User: How does a nanobody grip a site made mostly of loops, where charged side chains and exposed backbone lie among small nonpolar patches? My target is the Helicobacter acyl-CoA thioesterase YbgC.

Target sequence: MRCRVYYEDTDSEGVVYHANYLKYCERARSEFFFKQNVLPENEEGVFVIRSIKADFFTPASLGQVLEIRTQIKELRKVFVVLFQEIYCIQNASLEPMKPFKVFASEIKFGFVNRSTYSPIAIPKLFKELLNAI

Starting nanobody: QVQLQESGGGSVQAGGSLRLSCVASGSTSSIIRMDWYRQAPGKQRELVAGITRRGYTYYGDFVKGRFTISRDNAKNTVYLQMDSLKPEDTAVYYCAANVGGYSGGGSTYWGHGTQVTVSS

Predicted complex (target, then binder):
């Protein structure tokens, strides 16, 4: 998934506020479901975040184009671990450039019953969508 | 609206040092970050180092502690101290200024580049 850095994503100095990297990552992983006209939830259950480990490298700034890259690290019956990286692939100029790493995170999701929050099996459809990443 | 002039390039033997300078002029108050890029023949430009307005510094993975970016705000100048140079560092080094504000949307301005040649 690709997106541009806009004013709303930046602090007063034009650099992306660090929490917004998690927003870009969320949009990227949700798009794997939305592209198939599927919500990442059903009547029985929903994904919940269990943990996030994040690393920050080179900051992104206003007008740059970012690419969010998502990989499955682990997929089990009741949880999934994703590894998401953000690269800057373009400055605000047209000069071709080598991408550079901006952000990386490892995110663990549990699939849980909506009412009890107890772990339940990830639906087969959701496992298939996740494996197609 | 922003003009950049690099200097300090040249030829050195492997293991040597160079200090690059980039002087900014024009609408310098709109600059949000200053970066050094390099481009070897047949390759894409790659980020070497940069510094934000607030002084946060960052480096490309390949730098591995050999280069240091700094600045002098009174002179609108950014410096790149390059130590332990390797033949693989041979490239044209470009200064880049990323600007925000007035016209909306960020713009990137580039200097003309300065050649660095490291011989084995």
């Amino acid at each position: 998934m690709r997106c541009r850095v806009y004013y709303e994503d930046t602090d007063s100095e034009g650099v992306v506020y660090h929490a917004n990297y998690l927003k870009y990552c969320e949009r990227a992983r949700s798009e794997f479901f939305f592209k198939q006209n599927v919500l990442p939830e059903n009547e029985e259950g929903v994904f919940v975040i269990r943990s996030i480990k994040a690393d920050f490298f080179t900051p992104a700034s206003l007008g740059q184009v970012l690419e969010i890259r998502t990989q499955i690290k682990e997929l089990r019956k009741v949880f999934v671990v994703l590894f998401q990286e953000i690269y800057c692939i373009q400055n605000a100029s047209l000069e071709p450039m080598k991408p550079f790493k901006v952000f990386a995170s490892e995110i663990k999701f549990g699939f849980v019953n909506r009412s009890t929050y107890s772990p339940i099996a990830i639906p087969k459809l959701f496992k298939e969508l996740l494996n197609a990443i | 609206q922003v003009q950049l002039q690099e200097s300090g390039g040249g030829s050195v033997q492997a293991g040597g040092s160079l200090r690059l300078s980039c002087v900014a002029s024009g609408s310098t108050s709109s600059i949000i970050r200053m970066d050094w890029y390099r481009q070897a023949p047949g390759k894409q430009r790659e980020l070497v180092a940069g510094i934000t307005r607030r002084g946060y510094t960052y480096y490309g993975d390949f730098v591995k502690g050999r280069f240091t970016i700094s600045r002098d705000n009174a002179k609108n100048t950014v410096y790149l101290q390059m130590d332990s140079l390797k033949p693989e560092d041979t490239a044209v080094y470009y200064c880049a200024a990323n600007v925000g504000g007035y016209s909306g949307g960020g713009s990137t301005y580039w200097g003309h580049g300065t050649q660095v040649t490291v011989s084995s």

Advisor: It has to cover the nonpolar patches while finding partners for any polar groups it buries. Here, CDR1 and CDR2 meet the target loops around E13 and P59, while the framework and the end of CDR3 lie along the target's N91 to F100 stretch. Numbering is sequential along each chain, with no antibody scheme. Every structure and every change in binding described here is computed rather than measured.

User: For the first trial, should I expect I32→Y to boost binding?

Advisor: No, expect a decline. In CDR1, I32 rests against target E13 and G14, whereas the tyrosine variant has no reliable modelled placement. The ring may be too large for this spot. The starting design remains the current lead.

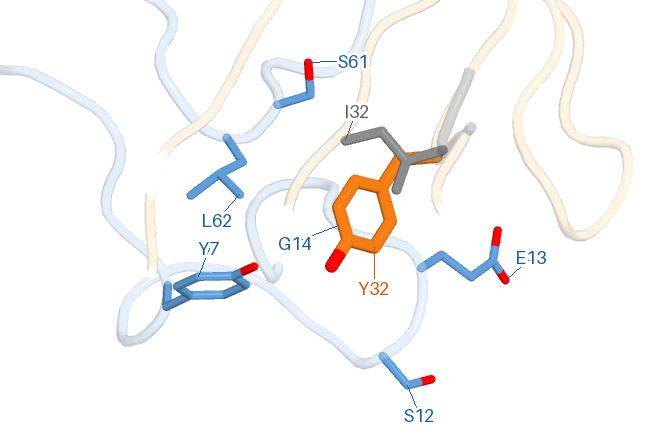
I32→Y near target E13, G14 and L62, with the old side chain gray, the new one orange and target residues blue. The close-ups each come from a single predicted structure, whose polar contacts are dashed; the text counts only contacts that most of the models share.

User: How should N98→D be ranked against the current lead?

Advisor: Far above it in predicted binding. This CDR3 asparagine grazes target S61 and N91, and the similarly sized but negatively charged aspartate grazes S61, Q64 and A92. Elsewhere, binder I32 gains contact with target L62, binder Y37 meets target M97, and the backbone of binder T108 hydrogen-bonds to target S93. In exchange, Y37 and T108 lose their contacts with target N91, and binder W110 loses its hydrogen bond to S93.

The benefit may come from this resettling, since the aspartate's own contacts hardly explain it. The swap is carried forward in the current lead.

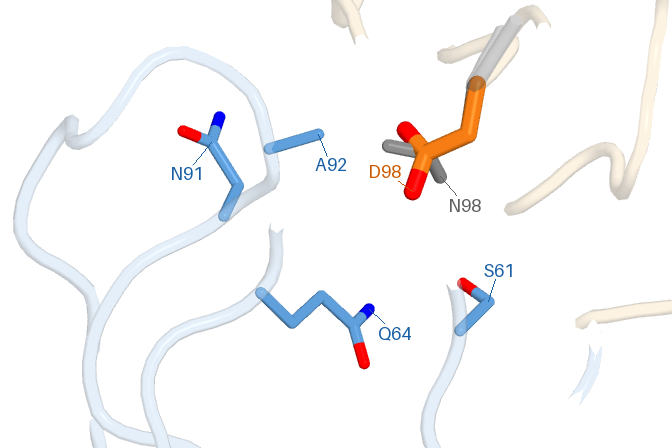
N98→D beside target S61, Q64, N91 and A92.

User: Tell me whether G100→F leaves binding better or worse.

Advisor: Much worse, by prediction. G100 in CDR3 only brushes target L62, and with phenylalanine there is no dependable bound arrangement. The loop may lack room for a ring or need glycine's flexibility.

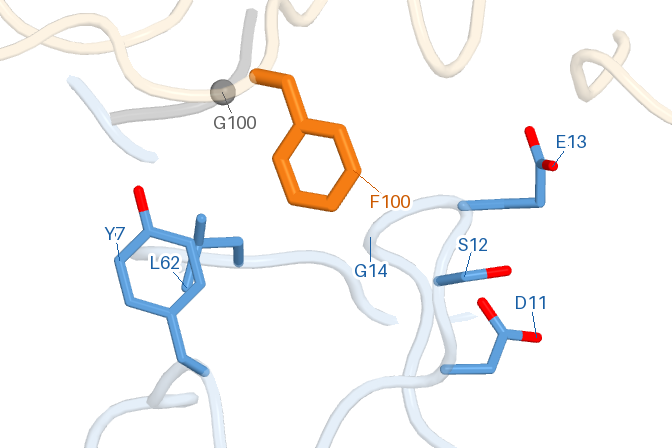
G100→F with target Y7, E13 and L62.

User: Is G104→W likely to boost binding?

Advisor: No, expect a steep decline. This CDR3 glycine lightly touches target Y7. Tryptophan could in principle stack against a tyrosine, but the variant cannot be placed with confidence, perhaps because its bulk distorts the loop.

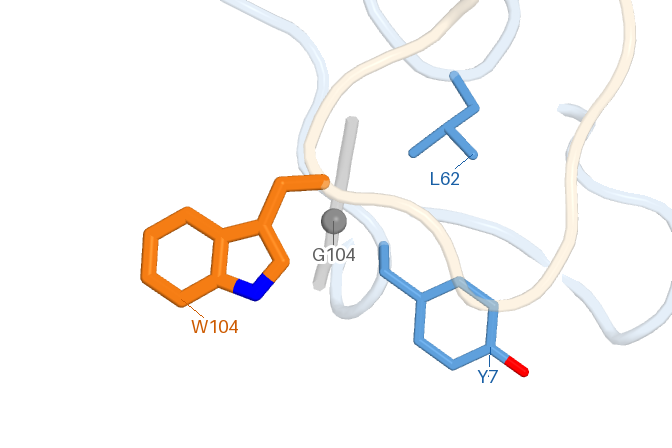
G104→W laid onto the earlier design's pose, near target Y7 and L62.

User: Where does R54→H rank against the current lead?

Advisor: Far below it, as modelled. R54 in CDR2 lies against target E13, forms a salt bridge with it and adds a hydrogen bond from its own backbone. Histidine keeps only the packing, probably because it is shorter and mostly uncharged. Binder T52 and D98 gain hydrogen bonds, but binder I32, Y37 and R53 lose packing contacts.

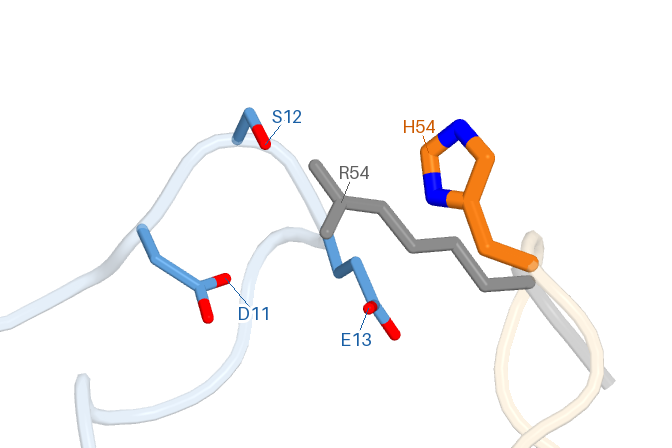
R54→H beside target D11, S12 and E13.

User: Tell me how the nanobody fares with G101→Y, compared with the current lead.

Advisor: It is predicted to bind far worse. G101 in CDR3 has no persistent target contact in the current lead, and tyrosine merely skims target Y7 and L62. Those contacts do not explain the drop, though the loop may need a backbone shape that favors glycine.

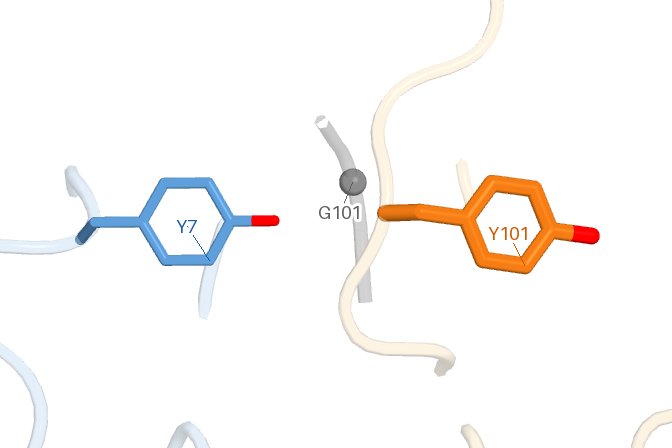
G101→Y near target Y7.

User: Should I expect a boost from R54→N?

Advisor: No, expect a large decline. Neutral asparagine still lies against target E13 but loses the salt bridge and backbone hydrogen bond. Among other shifts, binder R53 picks up a salt bridge to E13, without rescuing the design. Together with the histidine trial, this suggests that arginine's reach and charge matter specifically at position 54.

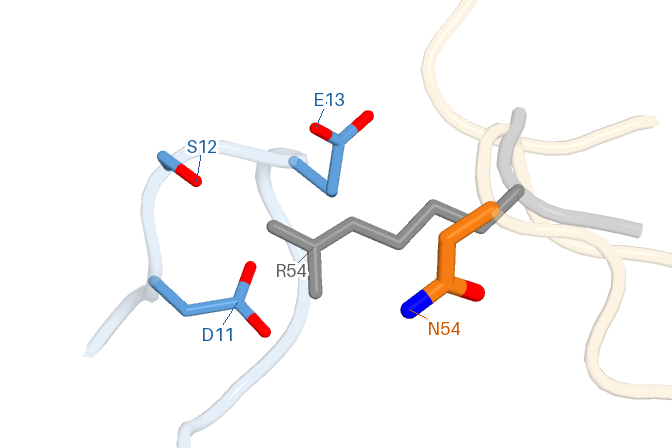
R54→N beside target D11, S12 and E13.

User: How should I rank T108→S?

Advisor: Far below the current lead in computed binding. T108 in CDR3 hydrogen-bonds through its backbone to target S93, while serine makes only glancing contact with target A92 and S93. Binder D98 gains a hydrogen bond, but binder I32 and Y37 lose packing, and binder W110 loses its hydrogen bond to target E95. Serine retains the hydroxyl, so threonine's branched shape may help hold this segment in place.

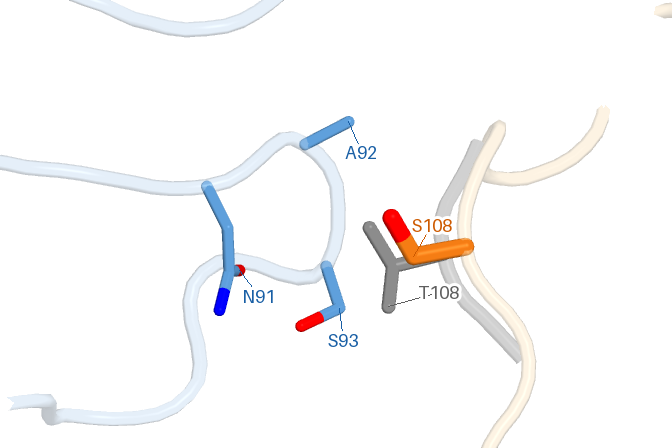
T108→S with target N91, A92 and S93.

User: Is binding better or worse with Y58→L?

Advisor: It is predicted to be much worse. Y58 in CDR2 rests on target T58 and P59, and the leucine variant finds no convincing placement. Aromatic rings pack well against proline, and leucine, although nonpolar, lacks that flat face.

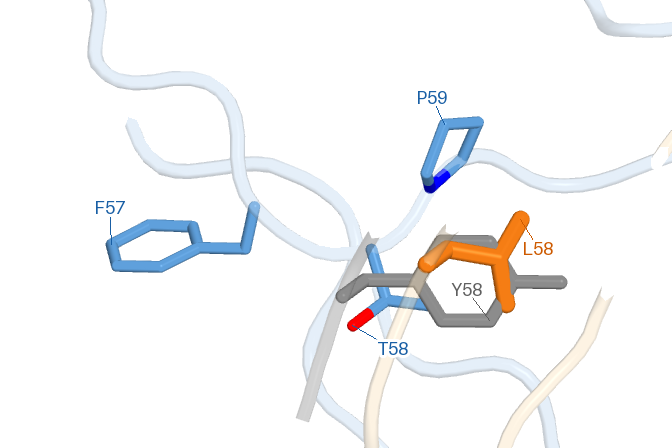
Y58→L near target F57, T58 and P59.

User: Would Y58→T improve binding?

Advisor: No, expect a sharp fall. The modelled complex is again too uncertain to read contacts from. Threonine has a hydroxyl, as tyrosine does, but is probably too short to cover target T58 and P59.

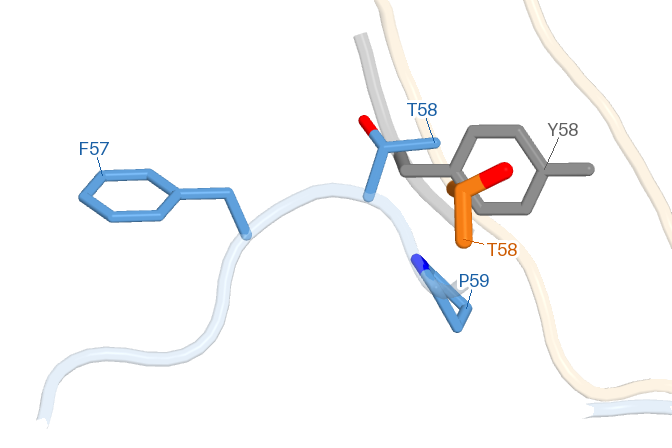
Y58→T near target F57, T58 and P59.

User: Where should T108→V stand against the current lead?

Advisor: Below it, though the predicted loss is milder than with serine. Valine sits against target S93 without the backbone hydrogen bond, and binder I32, Y37 and R53 lose packing contacts. Since valine keeps the branching but lacks the hydroxyl, both features seem useful, with shape perhaps counting for more.

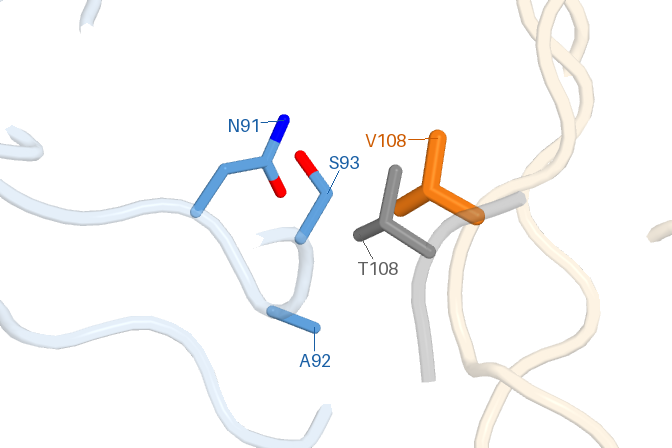
T108→V with target N91, A92 and S93.

User: Tell me whether T52→H helps or hurts.

Advisor: It is expected to hurt binding badly. T52 in CDR2 nestles against target V15, and the histidine variant has no well-defined bound position. A ring may crowd a space that suits a compact side chain.

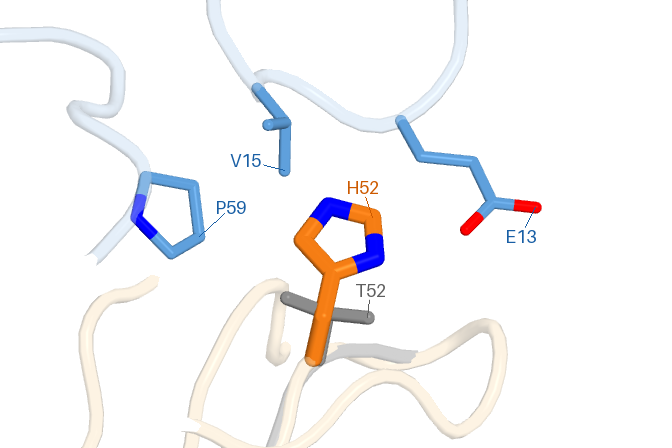
T52→H laid onto the earlier design's pose, near target E13, V15 and P59.

User: Should I expect R33→F to strengthen binding?

Advisor: No, a large decline is predicted. R33 in CDR1 hydrogen-bonds to the backbone of target P59 and to target S61. Phenylalanine's side chain cannot make those bonds, which may be why no trustworthy complex emerges.

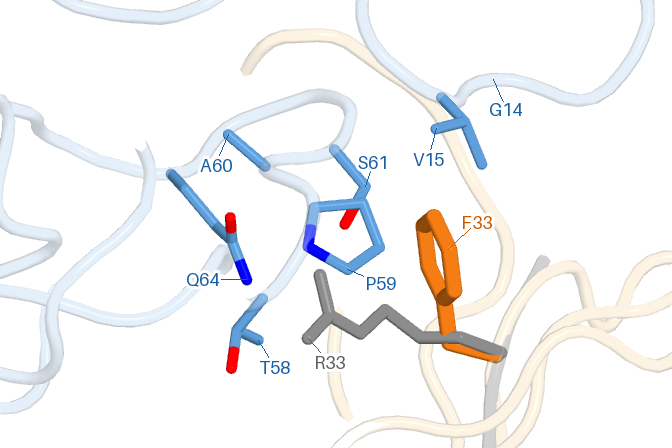
R33→F laid onto the earlier design's pose, near target P59, A60 and S61.

User: How does Y58→V rank?

Advisor: Far below the current lead in the predictions, with no reliable placement to replace tyrosine's packing on target T58 and P59. Leucine, threonine and valine all fare poorly here, which suggests a need for the broad aromatic surface.

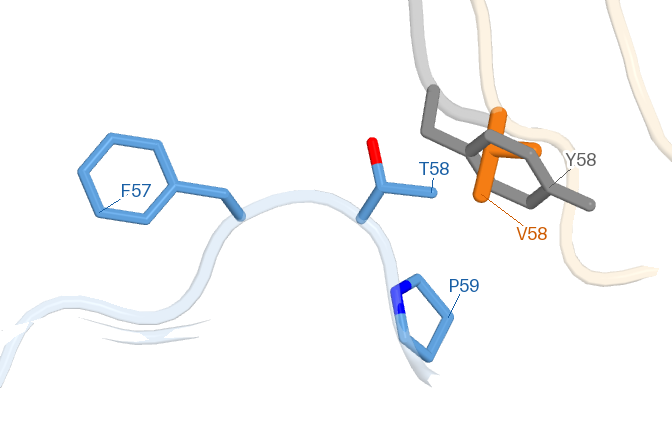
Y58→V near target F57, T58 and P59.

User: Does R33→S leave binding better or worse?

Advisor: Far worse, as computed, and the binder's position is again uncertain. Serine can form hydrogen bonds but probably cannot reach target P59 and S61 as arginine does. Read alongside phenylalanine, it implies that neither bulk nor polarity alone is enough.

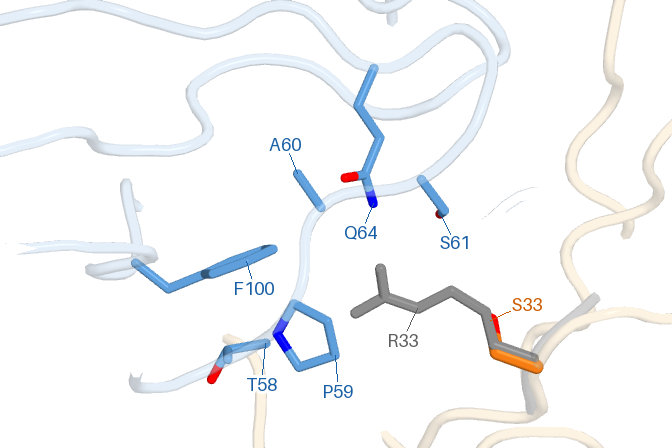
R33→S laid onto the earlier design's pose, near target P59, S61 and Q64.

User: Is a boost likely from I32→A?

Advisor: No, expect a large drop. Isoleucine spans target G14 and L62, while alanine reaches only G14. Binder D98 gains a hydrogen bond, but binder Y37, T108 and W110 lose contacts with target M97, S93 and E95, respectively. Given the earlier tyrosine trial, a medium-sized nonpolar side chain seems to fit best.

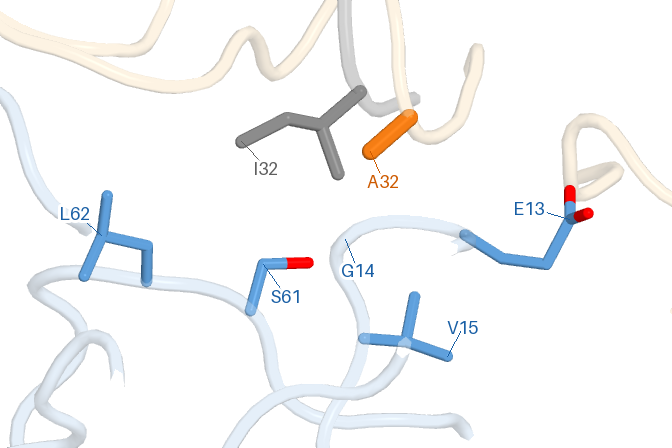
I32→A with target E13, G14 and L62.

User: How should G106→A be ranked against the current lead?

Advisor: Above it in predicted binding. G106 in CDR3 only brushes target L62 and A92, whereas alanine settles against L62. Its added methyl group plausibly fills a small gap beside that nonpolar side chain. This swap joins N98→D in the current lead.

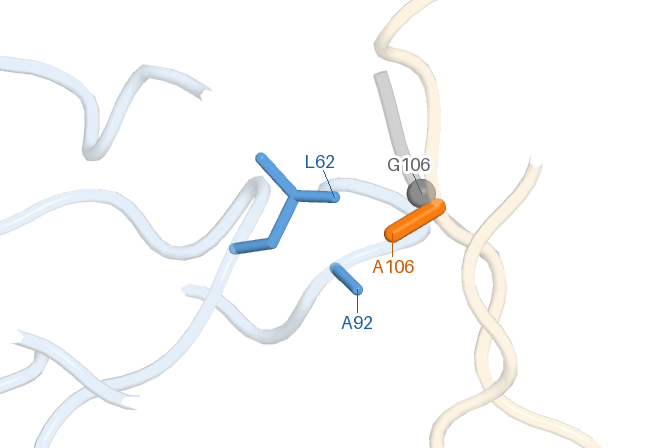
G106→A beside target L62 and A92.

User: Which design is best overall?

Advisor: The one carrying N98→D/G106→A. It is predicted to bind far better than the start, and its interface is modelled with confidence.

Final sequence: QVQLQESGGGSVQAGGSLRLSCVASGSTSSIIRMDWYRQAPGKQRELVAGITRRGYTYYGDFVKGRFTISRDNAKNTVYLQMDSLKPEDTAVYYCAADVGGYSGGASTYWGHGTQVTVSS

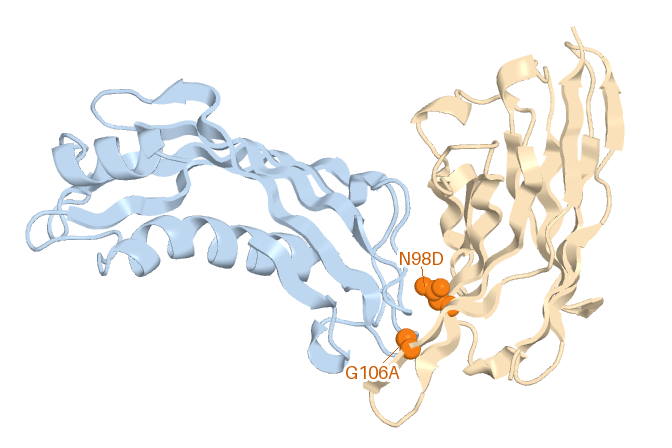
The whole final complex, with the target pale blue, the binder pale orange and the N98→D/G106→A side chains as orange spheres.

User: What does this target want from a binder?

Advisor: The predictions favor long, positively charged hydrogen-bond donors at binder positions 33 and 54, with R33 reaching target P59 and S61 and R54 pairing with target E13. They also favor closely sized packing groups on the binder: aromatic Y58 over target T58 and P59, compact T52 against target V15, and aliphatic I32 across target G14 and L62.

In CDR3, they favor aspartate at 98, apparently for indirect reasons, a small nonpolar alanine at 106 against target L62, and branched, hydroxyl-bearing threonine at 108 beside target S93. Binder Y37, Q44 to L47 and W110 add framework contacts, mainly along the target's E95 to F100 stretch, though no trial tests them.

The predictions argue against shortening or neutralizing R33 and R54, trimming I32 or Y58, and putting rings at binder positions 32 and 52 or in place of CDR3 glycines 100, 101 and 104.